Mutations in a nanobody designed against DNA polymerase III subunit gamma/tau

The target was DNA polymerase III subunit gamma/tau from a Chitinophagaceae bacterium, possibly a single domain of it.

Target sequence: MEENALKQAWAEYILRLKEEKNPAAQPFELALLRIRDENSFEAVTANNIEKQFIEQDRNKLFAYLQGKLQNRFLQFSVIVEEKAENRPVIETTMTSKEQFLKMAEEYPLVRELKERLRLDLDY

Starting nanobody, numbered sequentially: QVQLQESGGGLVQPGGSLRLSCAASGSISSFLYMGWYRQAPGKQRELVAAITSGGSTVYADSVKGRFTISRDNAKNTVYLQMNSLKPEDTAVYYCTARGRNSRPDYWGQGTQVTVSS

Predicted starting complex, target first:
């Protein structure tokens, strides 16, 4: 499968969604395309929300791409790849993190709260 | 930086209803989408529902027909109406938002929902 042909077909599908005023076009714009072999590729998304929006449209997308690429053996999957640095930080502090950590060292109740927040951050 | 604050969690009997709110400190029209995840103890975090800036929605299969996500741009708030609640819905519910320009996702601190048998 040629990379430029796939990217062109994908971009045209996004344009069709926009012309139809379909608000779900955004997850398609964010996806990265990764070719696996002659007949298959992956749409890589940052999370399950973006994946679900693409999957919701799967049948129409698949039919469009098969016709546009003239590939009746076309296969694709939507893959979620969350990077470690992009994992949710439950406490999204900008300026107070060092002060909070110092408070946690000095005050056991604040330390107990920090421990509970650390468990949430792993999610 | 944007902060997300969940509210509306609590204890409810099976079959009951709750409405979760997620208030943003900035305009929610600047997000590509907002949504809700949940996590029960010892389980993986799972998607519940999400809504784009244009109003398109997705739902987990386990909540379709019972939960409704909506947004109010004037109040900078996204809502999750949860009806016909089941003990399986017991979890910490987290609000999340996708910013523009490759910024990381924003997350709230979570609100507990408990459905007692």

All structures and binding outcomes described here came from computational prediction rather than measurement.

The first variant changed the nanobody's Tyr33 to Trp and Tyr59 to Val. Tyr33, in CDR1, had hydrogen-bonded to target Asn47 and Glu50 and lain against Ile49, while Tyr59, in CDR2, only grazed target Gln52. Predicted affinity decreased, and the starting design remained the parent sequence. No reliable pose emerged. Trp lacks the hydroxyl of Tyr and may have fitted this polar site poorly, though the two mutations were not separated.

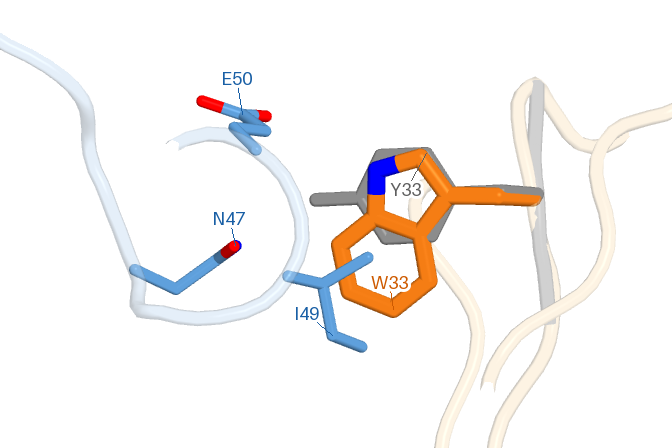
Tyr33 to Trp, laid onto the earlier pose near target Asn47, Ile49 and Glu50, with the old side chain gray, the new one orange and target residues blue. In every panel, a dashed line is a polar contact in that particular model; the text follows the consensus of the predictions, so the two can differ.

Ser56, a CDR2 residue resting on target Pro23, was mutated to Tyr. Predicted binding was stronger, and this variant became the parent sequence. Tyr56 lay against target Pro23, Ala24, Phe53 and Gln56 and hydrogen-bonded to Gln56, while the backbone of nanobody Thr57 gained a bond to the same glutamine. The ring probably covered a largely nonpolar patch that Ser was too small to span.

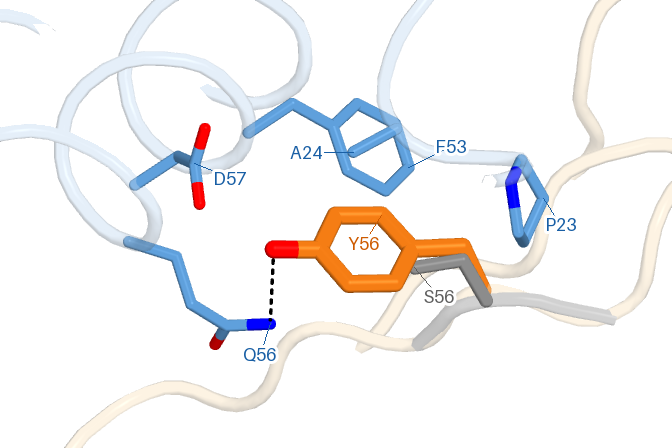
Ser56 to Tyr near target Pro23, Ala24, Phe53 and Gln56, with the old binder laid onto the new pose.

Also in CDR2, Thr52 to Asn was paired with Thr57 to Ile. Thr52 had touched target Phe53, and Thr57 had bonded to target Gln56 through its backbone. Predicted affinity increased, and both mutations were carried forward. Asn52 kept the Phe53 contact and added a hydrogen bond to the backbone of target Pro23, while Ile57 retained the backbone bond. Nanobody Tyr56 exchanged its Gln56 hydrogen bond for one to the Phe53 backbone, and the backbone of nanobody Leu32 bonded to target Gln26. This network plausibly anchored both loops.

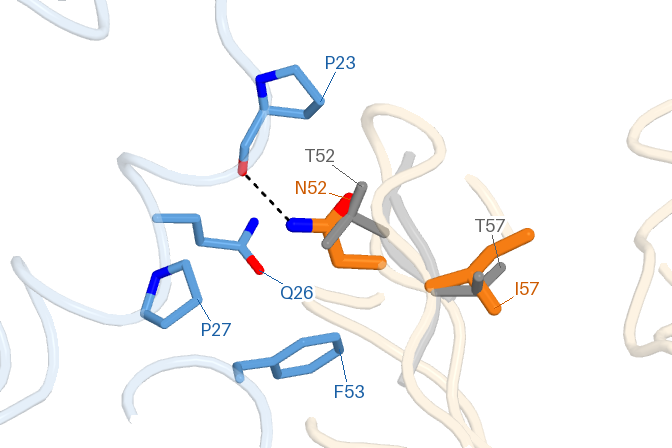
Thr52 to Asn and Thr57 to Ile, with target Pro23, Gln26, Pro27 and Phe53.

Leu32 to Val came together with Tyr56 to Ser. Leu32 had contacted target Gln26 and Leu30 from CDR1, and Tyr56 had spanned target Pro23, Ala24, Pro27, Phe53 and Gln56. Predicted affinity was much lower, and the parent sequence stood. The pose shifted, Val32 touched only Gln26, and Ser56 merely brushed Phe53 and Gln56. Both smaller side chains probably left nonpolar surface uncovered.

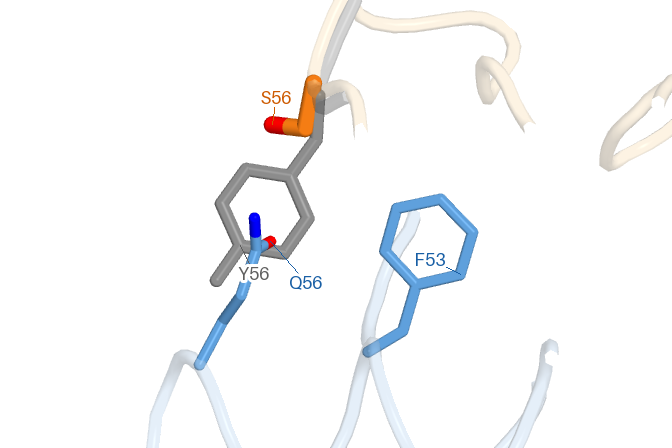
Tyr56 to Ser near target Phe53 and Gln56, with the old binder laid onto the new pose.

Another variant combined Val58 to Leu in CDR2 with Asn101 to Pro and Asp105 to Gly in CDR3. Val58 had sat against target Gln52, Phe53 and Gln56, Asn101 had no steady partner, and Asp105 lay near the like charge of target Glu85. The set was predicted to diminish binding greatly and was dropped. Leu58 kept the same neighbors, Pro101 reached target Leu30, and the Gly105 backbone bonded to Glu85, but nanobody Tyr56 lost its hydrogen bond. These contacts did not readily explain so large a decline.

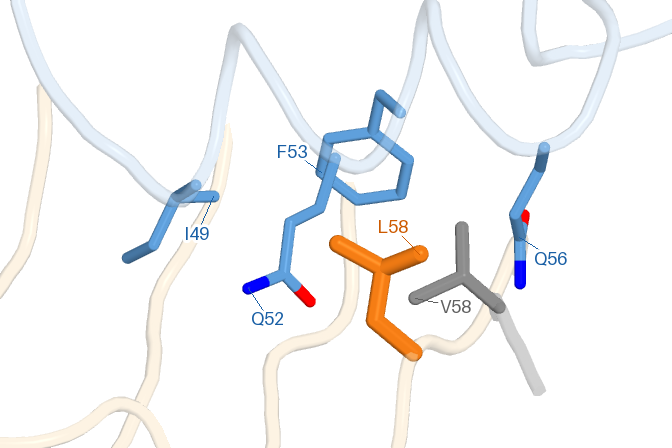
Val58 to Leu, with target Ile49, Gln52, Phe53 and Gln56.

Tyr59 to His was tried with the CDR3 mutations Arg100 to Tyr and Ser102 to His. Only Tyr59 had touched the target, lightly, at Gln52. Predicted binding was much weaker, and none was retained. The new residues found no steady partners, the pose moved, and nanobody Leu32 and Asn52 lost their hydrogen bonds. The effect was presumably indirect.

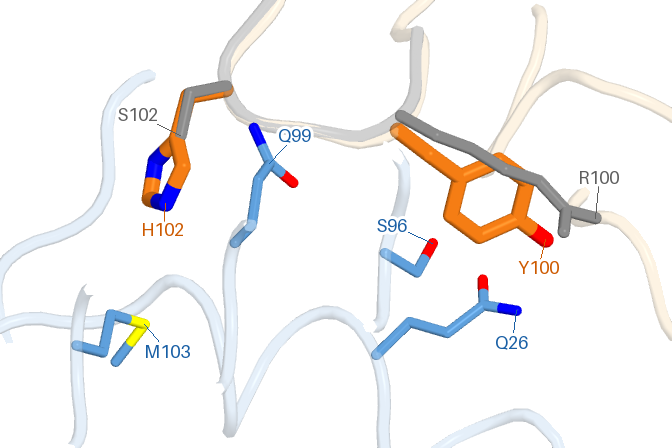
Ser102 to His and Arg100 to Tyr near target Gln26, Ser96, Gln99 and Met103, with the old binder laid onto the new pose.

Asp105, close to the negative charge of target Glu85, was mutated alone to Ser. Predicted affinity was essentially unchanged, so the parent sequence was kept. Ser105 made slight contact with target Asn47. The charge repulsion had apparently cost little.

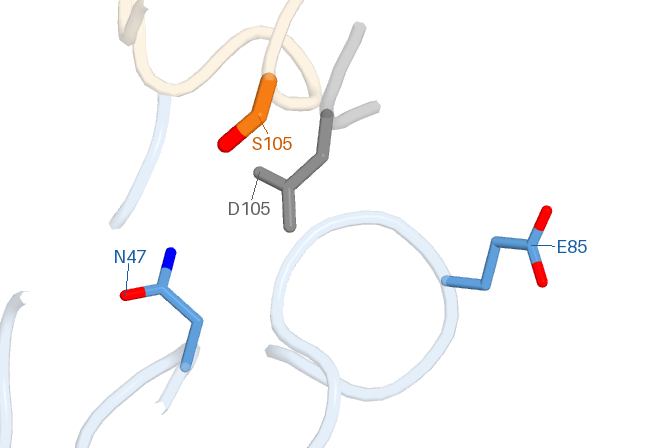
Asp105 to Ser, with target Asn47 and Glu85.

In CDR2, Asn52 to Phe, Tyr56 to Lys and Tyr59 to Thr were made together. Asn52 and Tyr56 had bonded to the target backbone at Pro23 and Phe53, respectively, and Tyr59 had skimmed target Gln52. Predicted affinity decreased sharply, and the variant was set aside. Its pose was uncertain. Phe could not supply the side-chain bond of Asn, nor Lys the flat face of Tyr, and either loss may have contributed.

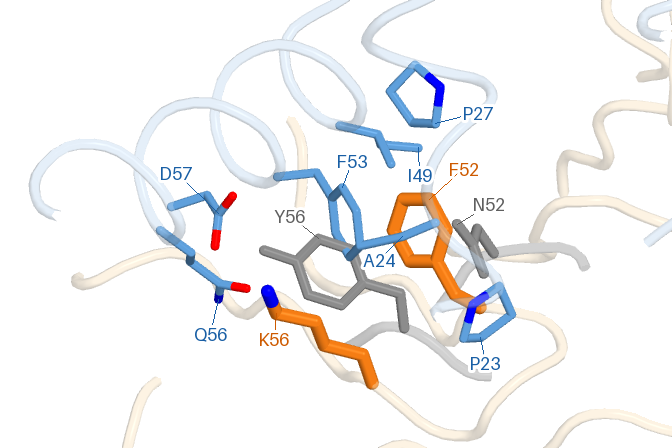
Tyr56 to Lys and Asn52 to Phe, with target residues including Pro23, Pro27, Phe53 and Gln56.

Tyr56, which covered the target patch around Pro23 and Phe53, was mutated alone to His. Predicted binding was far weaker, and Tyr stayed. In a shifted pose, His56 touched Pro23 and hydrogen-bonded to target Asn22, while nanobody Leu32 and Asn52 lost their hydrogen bonds. The smaller, more polar ring seemed unable to bridge across to Phe53.

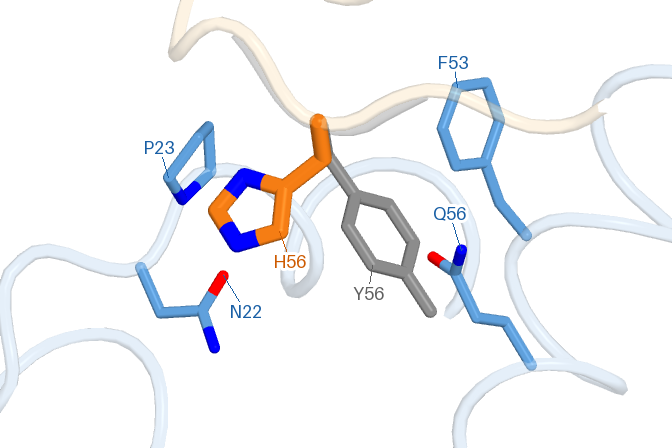
Tyr56 to His near target Asn22, Pro23, Phe53 and Gln56, with the old binder laid onto the new pose.

Within CDR3, Gly99 to Glu, Arg100 to Glu and Ser102 to Thr replaced residues with no steady target contact. The combination was predicted to boost binding and became the parent sequence. Thr102 rested on target Thr92, Glu100 grazed target Thr95, and Glu99 had no lasting partner. In this design, nanobody Asp105 hydrogen-bonded to target Asn47. The loop may have settled better against the target, but no single mutation could be credited.

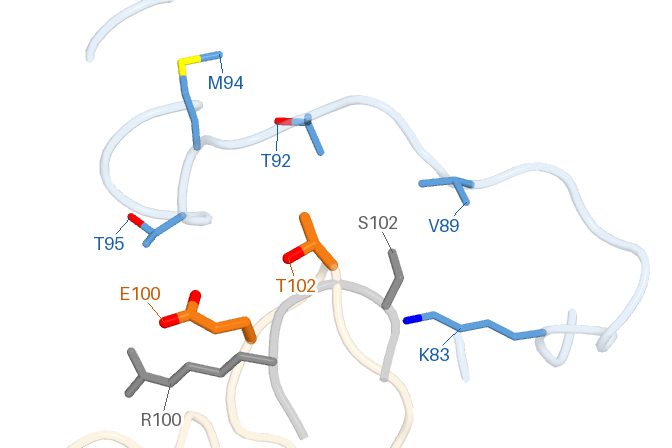
Ser102 to Thr and Arg100 to Glu, with target Lys83, Val89, Thr92, Met94 and Thr95.

Tyr56 to Phe was combined with Asp105 to Arg. Tyr56 had bonded to the backbone of target Phe53, and Asp105 to target Asn47. Predicted affinity was far lower, and the parent sequence held. No dependable pose was obtained. Losing the Tyr hydroxyl may have mattered, but so may the long, positive side chain at 105.

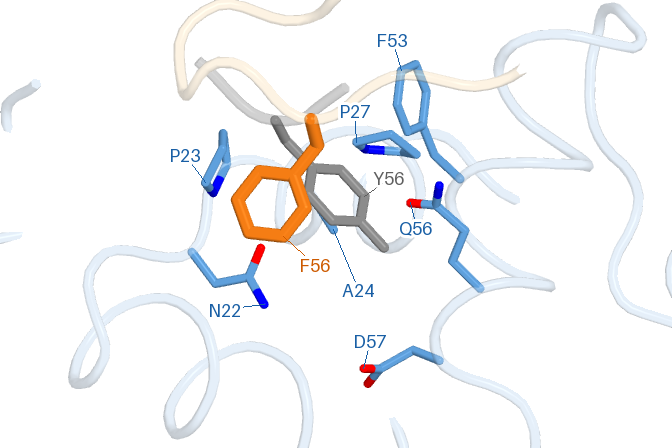
Tyr56 to Phe, with target residues including Pro23, Ala24, Pro27, Phe53 and Gln56.

Ala50, lying against target Ile49 at the base of CDR2, was mutated to Tyr. Predicted affinity fell steeply, and Ala was kept. The complex could not be modelled with confidence, perhaps because a space suited to a methyl group could not accept a ring.

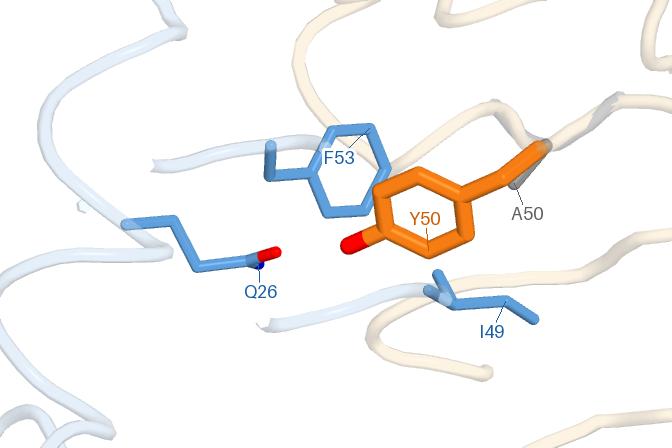
Ala50 to Tyr, laid onto the earlier pose near target Gln26, Ile49 and Phe53.

Asn52, which bonded to the target's Pro23 backbone and touched its Gln26 and Phe53, was mutated to Ser. The change was predicted to diminish binding markedly and was not adopted. Ser52 kept only the Phe53 contact, and nanobody Leu32 and Tyr56 also lost their hydrogen bonds. Ser, like the original Thr, was probably too short to reach Pro23.

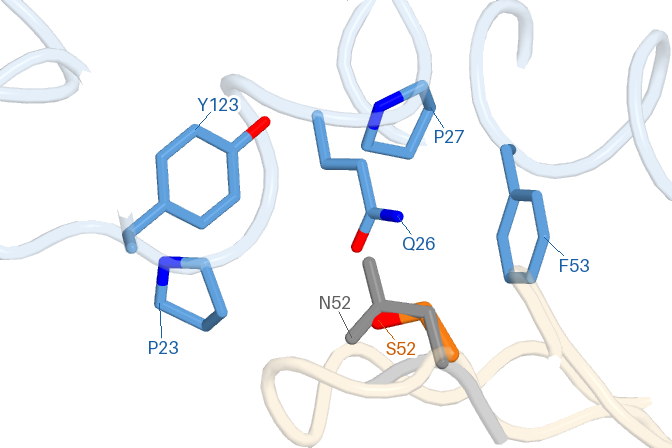
Asn52 to Ser, with target Pro23, Gln26, Pro27, Phe53 and Tyr123.

Tyr56, still spanning target Pro23, Ala24, Pro27, Phe53 and Gln56, was mutated to Arg. Predicted binding was much weaker, leaving the parent sequence in place. The pose shifted, and Arg56 contacted only Phe53. A flexible, charged chain apparently could not replace the aromatic ring, despite its length.

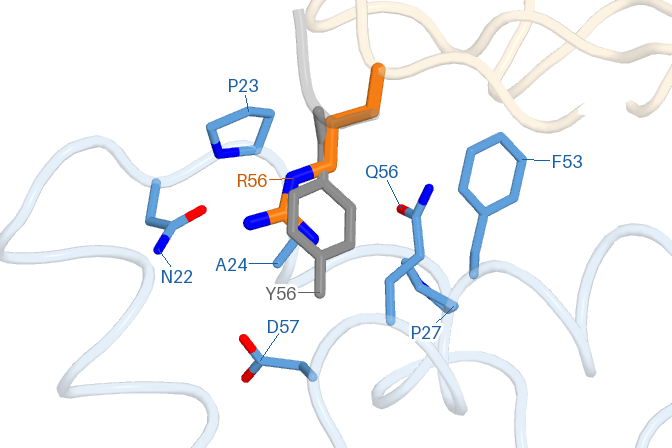
Tyr56 to Arg, with target residues including Pro23, Ala24, Pro27, Phe53 and Gln56.

Asn52 to Asp altered the side chain that bonded to the backbone of target Pro23. Predicted affinity decreased greatly, and Asn was retained. The pose was unreliable. Asp resembles Asn in shape but cannot donate a hydrogen bond to a backbone carbonyl, and its charge was probably unwelcome beside target Phe53.

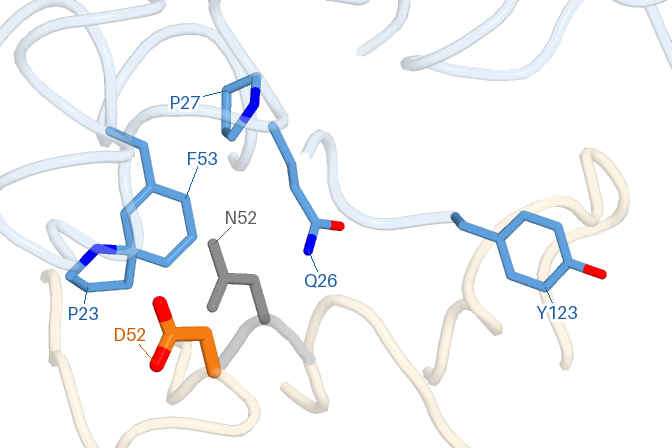
Asn52 to Asp, with target Pro23, Gln26, Pro27, Phe53 and Tyr123.

Ala50 to Asp, Ile51 to Tyr and Ile57 to Asn were introduced together in CDR2. Ala50 had met target Ile49, Ile51 had brushed target Phe53, and the Ile57 backbone had bonded to target Gln56. Predicted affinity was much lower, and the variant was discarded. No trustworthy pose resulted. A larger, charged residue against Ile49 was one plausible cause, though the other mutations may have disturbed the loop.

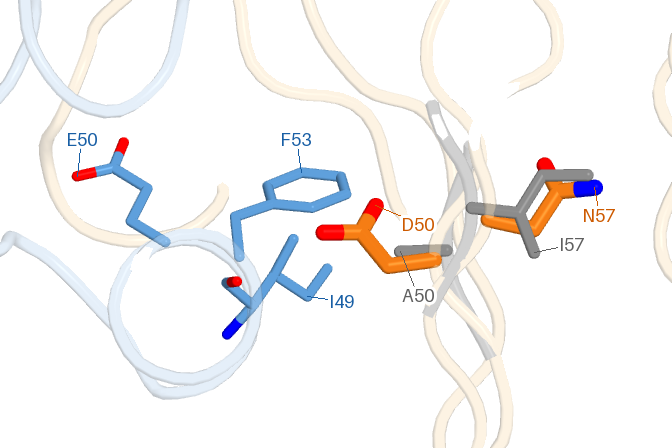
Ala50 to Asp and Ile57 to Asn, laid onto the earlier pose near target Ile49, Glu50 and Phe53.

Gly54, in slight contact with target Pro23 from CDR2, was mutated to Trp. Predicted binding was weaker, and Gly remained. Trp54 lay against Pro23, so the contacts did not explain the decline; the turn may have needed the flexibility of Gly.

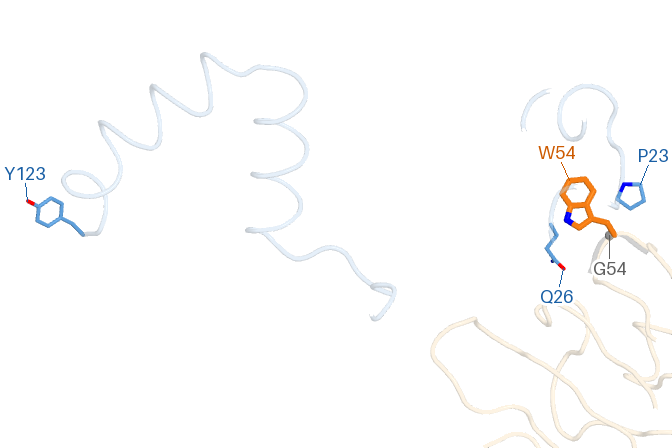
Gly54 to Trp, with target Pro23, Gln26 and Tyr123.

The best design overall carried Thr52 to Asn, Ser56 to Tyr, Thr57 to Ile, Gly99 to Glu, Arg100 to Glu and Ser102 to Thr. Its predicted binding was far stronger than that of the starting nanobody, and its interface was modelled with confidence.

Final sequence: QVQLQESGGGLVQPGGSLRLSCAASGSISSFLYMGWYRQAPGKQRELVAAINSGGYIVYADSVKGRFTISRDNAKNTVYLQMNSLKPEDTAVYYCTAREENTRPDYWGQGTQVTVSS

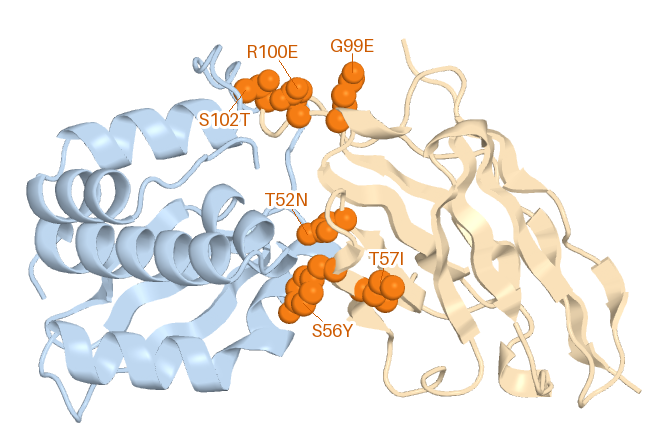
The final complex, with the target pale blue, the binder pale orange and side chains that differ from the start as orange spheres.

The predictions favored a binder that covered the target's Pro23, Ala24, Pro27 and Phe53 with Tyr56 and offered the Pro23 backbone a neutral hydrogen-bond donor of the right length, Asn52. They favored a small, nonpolar Ala50 against target Ile49, and Gly at 54. Around this core, the preferred design kept nanobody Leu32 and Ser53 at target Gln26, Tyr33 at Asn47, Ile49 and Glu50, Tyr37 and Leu47 at Ile49, Ile57 and Val58 at Gln56, and Arg98 in a salt bridge with Glu50, although these were not tested singly. The CDR3 residues Glu99, Glu100 and Thr102 were favored as a set. The predictions disfavored small or charged residues or His at 56, a shorter or acidic side chain at 52, and bulk at 50 or 54.